The starting design is a 78-residue minibinder that lays its first and third helices against a Roadblock/LAMTOR2 domain-containing protein from Nitrosotalea. All structures here are modeled, and every effect on binding is a prediction drawn from them rather than a measurement.

Target sequence: MNTTKTVKFDQICKSMLNIDRNVRSVAIMDRNGRLIHSETHRGFTQPSFDKWNNVHYMECTFDISLGAKFDDLYGPIRYHHSGHDDFMMFSFPYHKNIIIVTSTKKVSPIAFATKISKFINGVTV

Starting binder sequence: DEREELKDQLLRLLEFVEEEFDERKPETEEEKELSKRFKRLREKIEDVMDKGDDVSISTFFTLWKGLRDVFVEFMRLR

Co-folded model of the target and the binder:
Amino acid sequence: MNTTKTVKFDQICKSMLNIDRNVRSVAIMDRNGRLIHSETHRGFTQPSFDKWNNVHYMECTFDISLGAKFDDLYGPIRYHHSGHDDFMMFSFPYHKNIIIVTSTKKVSPIAFATKISKFINGVTV
Amino acid sequence: DEREELKDQLLRLLEFVEEEFDERKPETEEEKELSKRFKRLREKIEDVMDKGDDVSISTFFTLWKGLRDVFVEFMRLR
Repeated sequence: MNTTKTVKFDQICKSMLNIDRNVRSVAIMDRNGRLIHSETHRGFTQPSFDKWNNVHYMECTFDISLGAKFDDLYGPIRYHHSGHDDFMMFSFPYHKNIIIVTSTKKVSPIAFATKISKFINGVTV
Repeated sequence: DEREELKDQLLRLLEFVEEEFDERKPETEEEKELSKRFKRLREKIEDVMDKGDDVSISTFFTLWKGLRDVFVEFMRLR
């Protein structure tokens, strides 16, 4: 039996929530800034935060596209990260999508990004 | 191709912010002033989209940040 692409993205996000106890949310964007799917642990799903999250995800997508102007000079961007007092945000370009992961502040950013990248590189979309 | 992505992303954000002003009609003087600021920004974005390939990357960034700022300020008035 074949599964649909929508089910696959849902499964990917749910699986990524379980990579590390510090993962708080996972979102998948297309390159045009549209949200395809997201999963969030309880406690981050307040209504006003949903609209703020959407704009933050669009900005992550925009930042990745801006950085691509320098690919001939620096090579392709591997990930983008921002550290906040209350959480961490990571953006990973992957094929025609951008995967956005938020975490608690208790992660080492480089080690966490590496762990997430290894999972993403093992997933085919 | 990256320029077309940036155009699409800016239009997506414009659509998103416009929907927020449509859902939540401005009532206070601060909200009305912010709505005027949004409308002026929308006009600038529409002009930029009409000009095609001669628009600088820094212009896209400035317009993006303008939209983001208007959205943030409008959400904070609640």

The target offers a helical surface running from K51 to K69, with a loop from R31 to R34 alongside. The binder's L6, L13, F16, W64 and F71 cover a nonpolar strip formed by the target's V55, M58, F62 and L66, while polar residues of helix 1 reach toward the loop. Each mutant below carries substitutions in the binder and is compared with the parent, meaning the best design up to that point.

R12T+V72S lowers computed binding. In the parent, R12 of helix 1 lies against the target's M58, despite the like charge of the target's R34 nearby, and V72 of helix 3 touches the target's W52. The mutant cannot be placed with confidence, so its contacts are unknown. Both new side chains are small and polar, and lost nonpolar contact may outweigh any relief of charge repulsion.

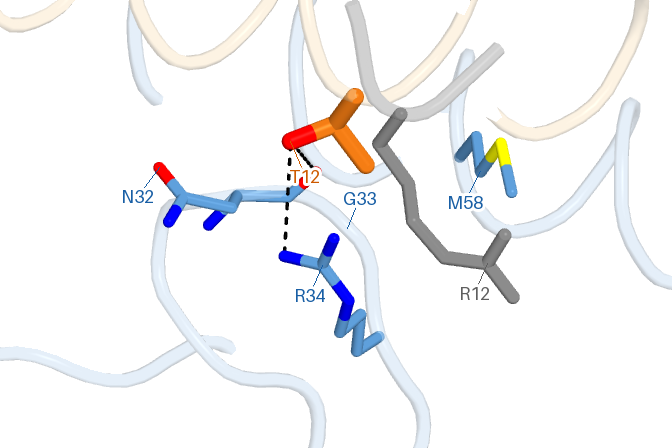
R12T beside the target's N32, G33, R34 and M58, with the old side chain in gray, the new one in orange and target residues in blue. Throughout, dashed lines are the polar contacts of just the one model drawn; only those that persist from model to model count as bonds in the text.

With F71Q+R76D, computed binding falls sharply. On helix 3, the parent's F71 covers the target's K51 and V55, and R76 rests on the target's W52. No reliable pose emerges for the mutant. Glutamine would supply an amide where a hydrophobic ring sat, and aspartate is a short, charged partner for tryptophan, so either could contribute.

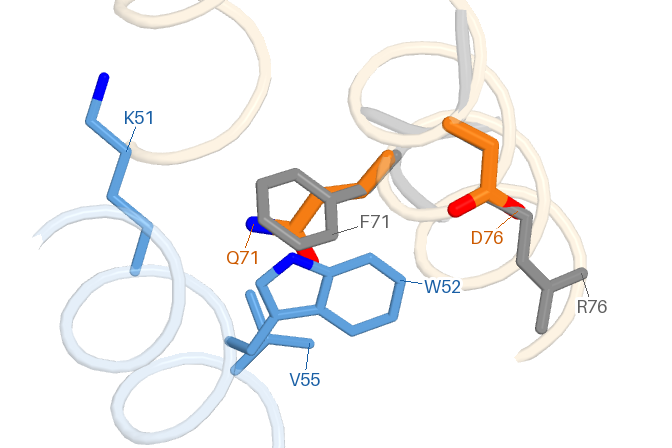
F71Q+R76D, laid onto the parent's pose, with the target's K51, W52 and V55.

Q9D+E23Q also sends computed binding far down. The parent's Q9, in helix 1, hydrogen-bonds to the target's R31 backbone and S65 while fitting against N32, T61 and F62. Further along the helix, E23 forms a salt bridge with the target's K51. The mutant's placement is uncertain, but aspartate is shorter than glutamine and cannot donate a hydrogen bond, and glutamine at 23 lacks the charge for a salt bridge.

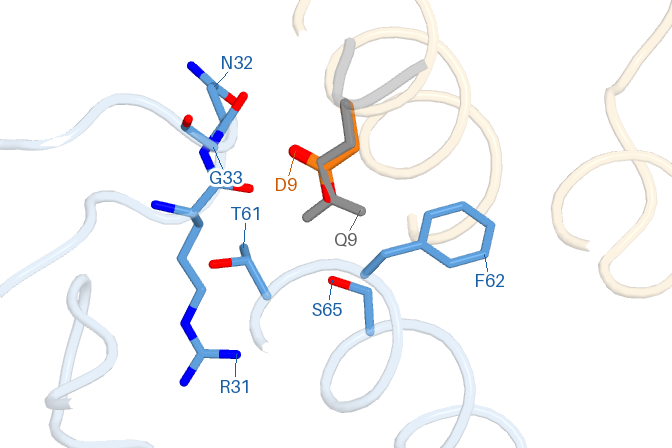
Q9D, superposed on the parent's pose, among the target's R31, N32, T61, F62 and S65.

Computed binding goes down for W64R+F71Y. The parent's W64 spreads from helix 3 across the target's M58, E59 and F62. Arginine might in principle pair with E59, but it gives up a broad aromatic face, and tyrosine at 71 adds a hydroxyl near the target's nonpolar V55. These explanations remain tentative, since the model does not settle on a binding mode.

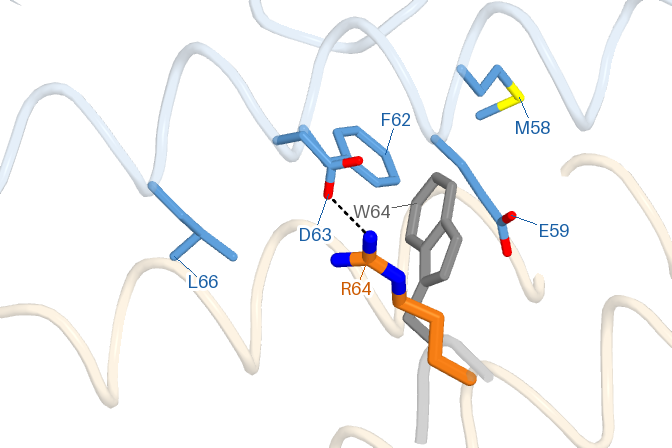
W64R facing the target's M58, E59 and F62.

Q9N+F71Y likewise reduces computed binding, and yields no dependable pose. Asparagine retains the amide of Q9 on a chain one carbon shorter, which may be too short to bridge the target's R31 backbone and S65. Because F71Y appears in both this mutant and the previous one, the tyrosine could also be responsible.

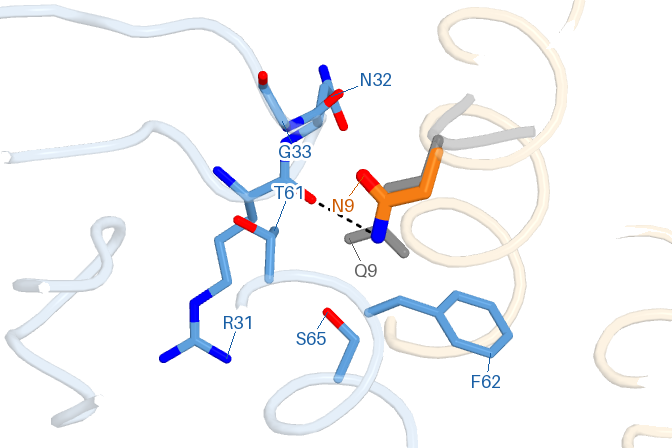
Q9N near the target's R31, N32, T61, F62 and S65.

For E5L+R12K, computed binding drops. In helix 1 of the parent, E5 accepts a hydrogen bond from the target's S65, which a leucine side chain cannot do. Lysine at 12 keeps the positive charge near the target's R34 and may cover M58 less well than arginine. The mutant's position on the target is unresolved, and the two effects cannot be separated.

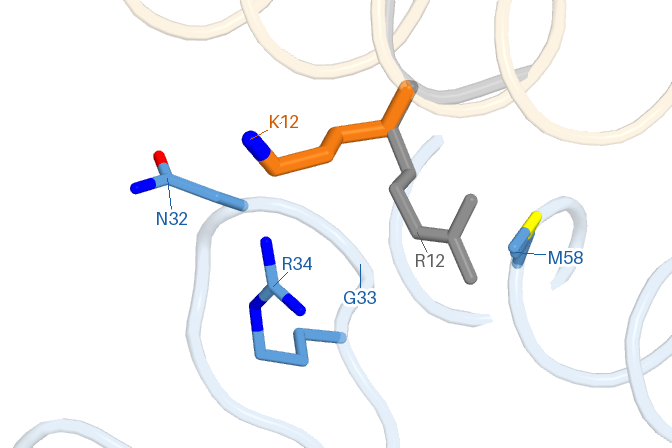
R12K next to the target's N32, G33, R34 and M58.

L13M+I57E brings computed binding down. The parent's L13 sits in helix 1 against the target's V55 and M58, and I57 in helix 3 leans on the target's K69. Methionine is still hydrophobic, though more flexible, and glutamate could complement the lysine. With no trustworthy pose for the mutant, the contacts leave this loss unexplained.

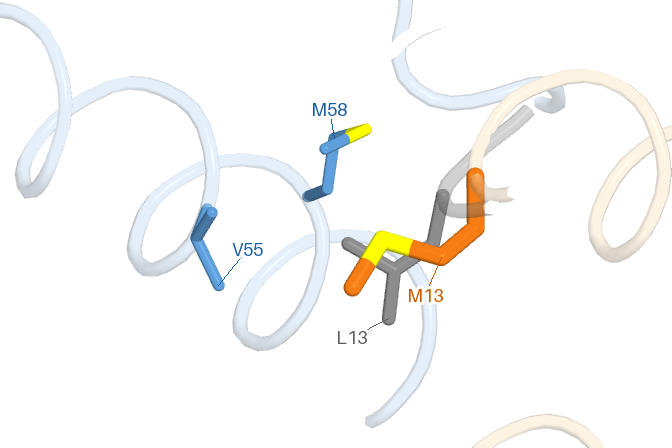
L13M alongside the target's V55 and M58.

L6M+D8N raises computed binding substantially, and the mutant becomes the parent. Both positions lie in helix 1. M6 covers the target's F62 and L66 as leucine did, while N8 keeps the aspartate's contact with the target's N32 and adds a hydrogen bond to it. A neutral amide, able to donate as well as accept, plausibly suits this loop, although the methionine may share the credit. Elsewhere the binder's E15 gains a salt bridge to the target's R34, and its F61, M75 and R76 lose contact with the target's L66, K51 and W52, respectively.

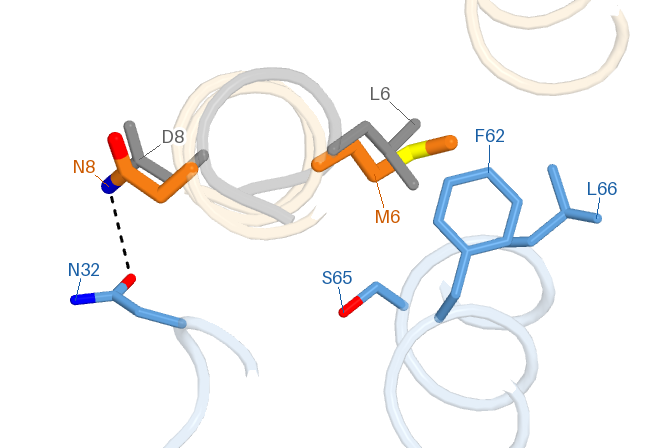
L6M+D8N with the target's N32, F62, S65 and L66.

E20D+F60I leaves computed binding essentially unchanged, so the parent stays. In helix 1, D20 preserves the salt bridge that glutamate made with the target's K51, and in helix 3, I60 touches the target's F62 as phenylalanine did. The binder's F61 picks up contacts with the target's F62 and L66, while its R78 comes near the like-charged K51. Keeping the acid and the hydrophobic contact appears sufficient, though opposing effects could be cancelling.

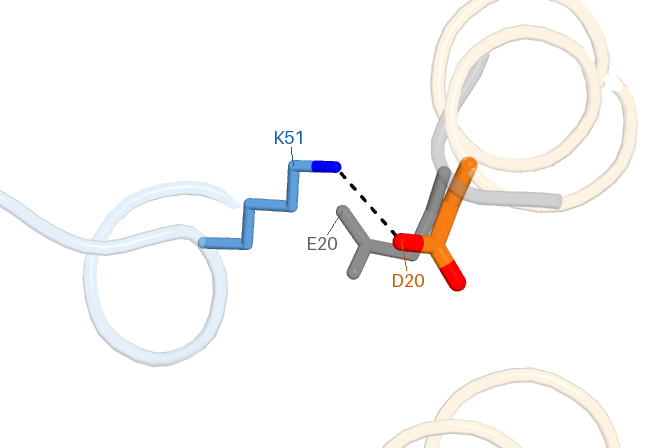
E20D and the target's K51.

Computed binding plunges with Q9R+E20R, and the model finds no convincing placement. Arginine is probably too long for the space that Q9 occupies between the target's loop and helix, and it brings positive charge toward the target's R31. At position 20, the acidic partner of the target's K51 is replaced by a residue that should repel it.

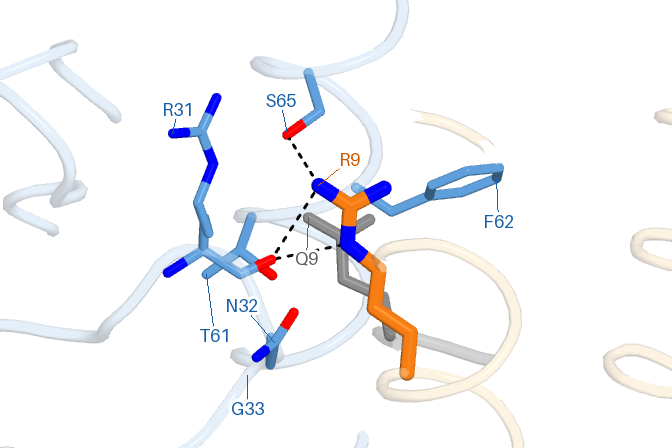
Q9R amid the target's R31, N32, T61, F62 and S65.

With E2P+I57D, computed binding goes up, and both substitutions are carried forward. P2 touches the target's A68 as glutamate did, and it sits at the start of helix 1, where proline is readily accommodated. D57 keeps the isoleucine's contact with the target's K69 and adds a salt bridge. That pairing is a plausible source of the gain, but it is not tested alone. The earlier loss with I57E may reflect glutamate's greater length or the accompanying L13M.

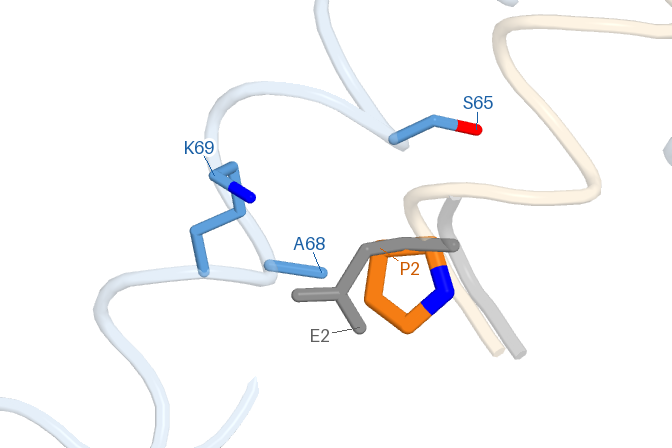
E2P close to the target's S65, A68 and K69.

Q9F+R12N causes a large fall in computed binding. Phenylalanine can form neither of the hydrogen bonds that Q9 makes to the target's R31 backbone and S65. Asparagine is much shorter than R12, which in this parent stretches along the target's G33, R34 and M58. The mutant has no well-defined pose, but the result fits the idea that position 9 needs both the length and the amide of glutamine.

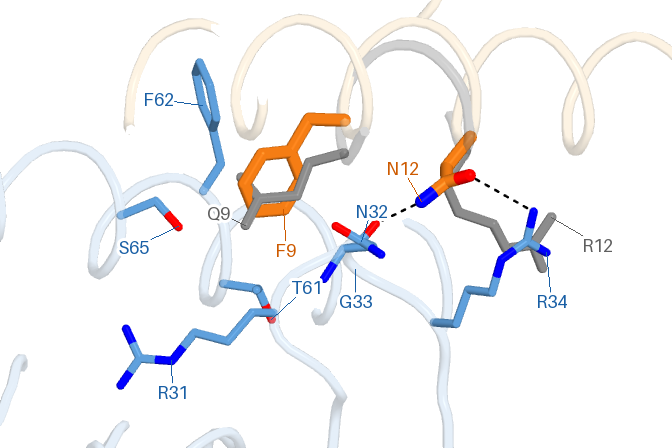
Q9F+R12N with the target's R31 to R34 loop, T61, F62 and S65.

Under E15I+F16L, computed binding declines steeply. These neighbors in helix 1 both give up contacts. E15 formed a salt bridge with the target's R34, whereas I15 makes no lasting contact with the target. F16 spanned the target's K51, N54, V55 and M58, but the smaller L16 reaches only N54 and V55. The binder's M6 also loses touch with the target's S65. The missing charge pair and the reduced coverage probably both matter.

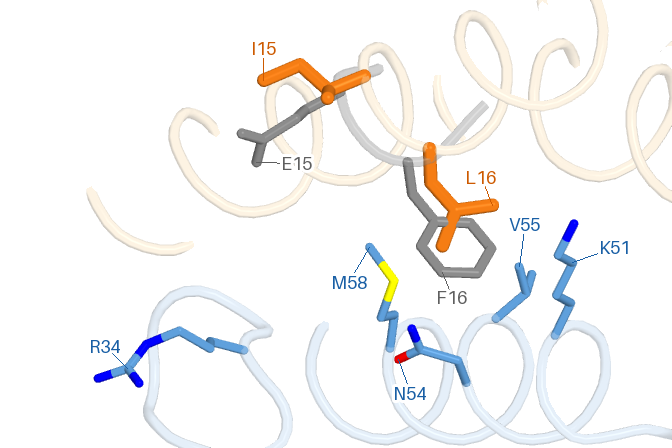
E15I+F16L opposite the target's R34, K51, N54, V55 and M58.

F60I+F61V increases computed binding and gives a new parent. The two phenylalanines of helix 3 only graze the target's F62 in the preceding parent. I60 now sits against F62, and V61 against both F62 and L66, suggesting that compact, branched side chains fit this patch better than rings. F60I produced no net gain alongside E20D, which hints at a role for V61, although the parent differed and neither substitution is isolated.

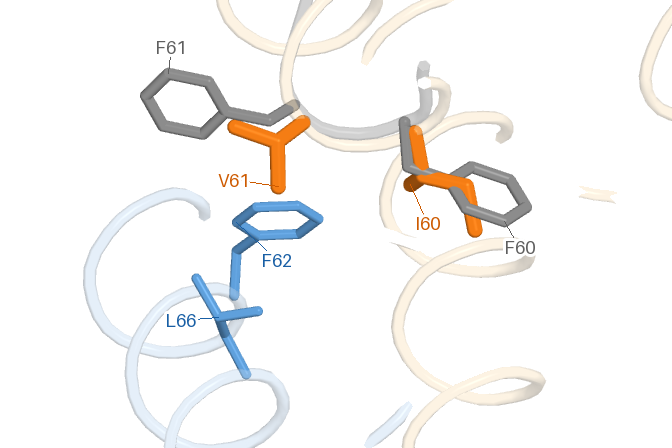
F60I+F61V against the target's F62 and L66.

Computed binding holds about level with W64F+V72I, and the parent is retained. F64 reaches the same target residues as tryptophan, M58, E59 and F62, and I72 stays on the target's W52. The binder's R68 gains packing against the target's E59, and its R3 is no longer near the target's K69. Unlike the earlier W64R and V72S, these substitutions conserve aromatic and aliphatic character, which may be why they are tolerated.

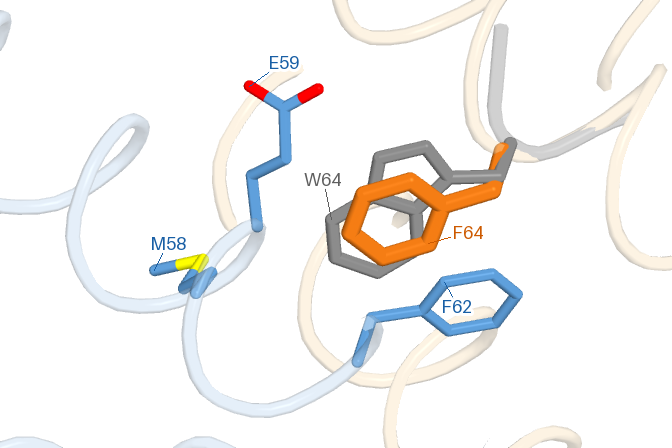
W64F over the target's M58, E59 and F62.

M6F+L13H takes computed binding down by a wide margin. F6 keeps methionine's contacts with the target's F62, S65 and L66 and extends to K69. H13, however, loses the target's V55 and scarcely reaches M58. The binder's R12 and I60 also come away from the target's M58 and F62, respectively, and its R3 leaves the vicinity of K69. A polar histidine probably suits the hydrophobic strip poorly, and the bulkier ring at 6 may hold neighboring residues off the surface.

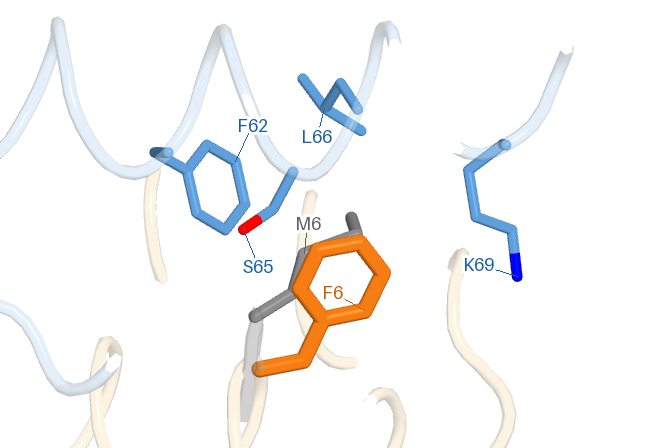
M6F beside the target's F62, S65, L66 and K69.

The best design overall is the starting binder with E2P+L6M+D8N+I57D+F60I+F61V. Its computed binding is far above that of the start, and its interface is modeled with confidence.

Final binder sequence: DPREEMKNQLLRLLEFVEEEFDERKPETEEEKELSKRFKRLREKIEDVMDKGDDVSDSTIVTLWKGLRDVFVEFMRLR

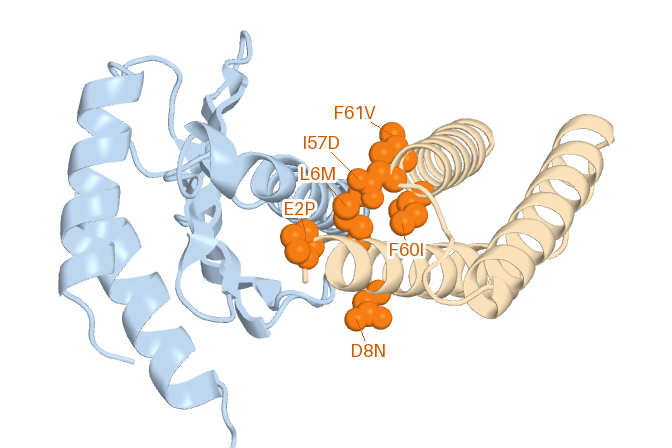
The final complex, with the target in pale blue, the binder in pale orange and side chains that differ from the start as orange spheres.

Because substitutions come in pairs, preferences at individual positions are inferences. The predictions favor a binder that covers the target's V55, M58, F62 and L66 with well-fitted hydrophobic residues: methionine at 6, leucine at 13, phenylalanine at 16 and 71, compact branched side chains at 60 and 61, and an aromatic ring at 64. Valine or isoleucine at 72 suits the target's W52. Toward the target's loop, they favor glutamine at 9 to bridge the R31 backbone and S65, asparagine at 8 for N32, and the long arginine at 12. Around the edge, they favor acids at binder positions 5, 15, 20, 23 and 57, facing the target's R31, R34, K51 and K69. They weigh against replacing Q9, shrinking F16, introducing polar groups on the hydrophobic strip, and removing or reversing the charges that meet the target's basic residues.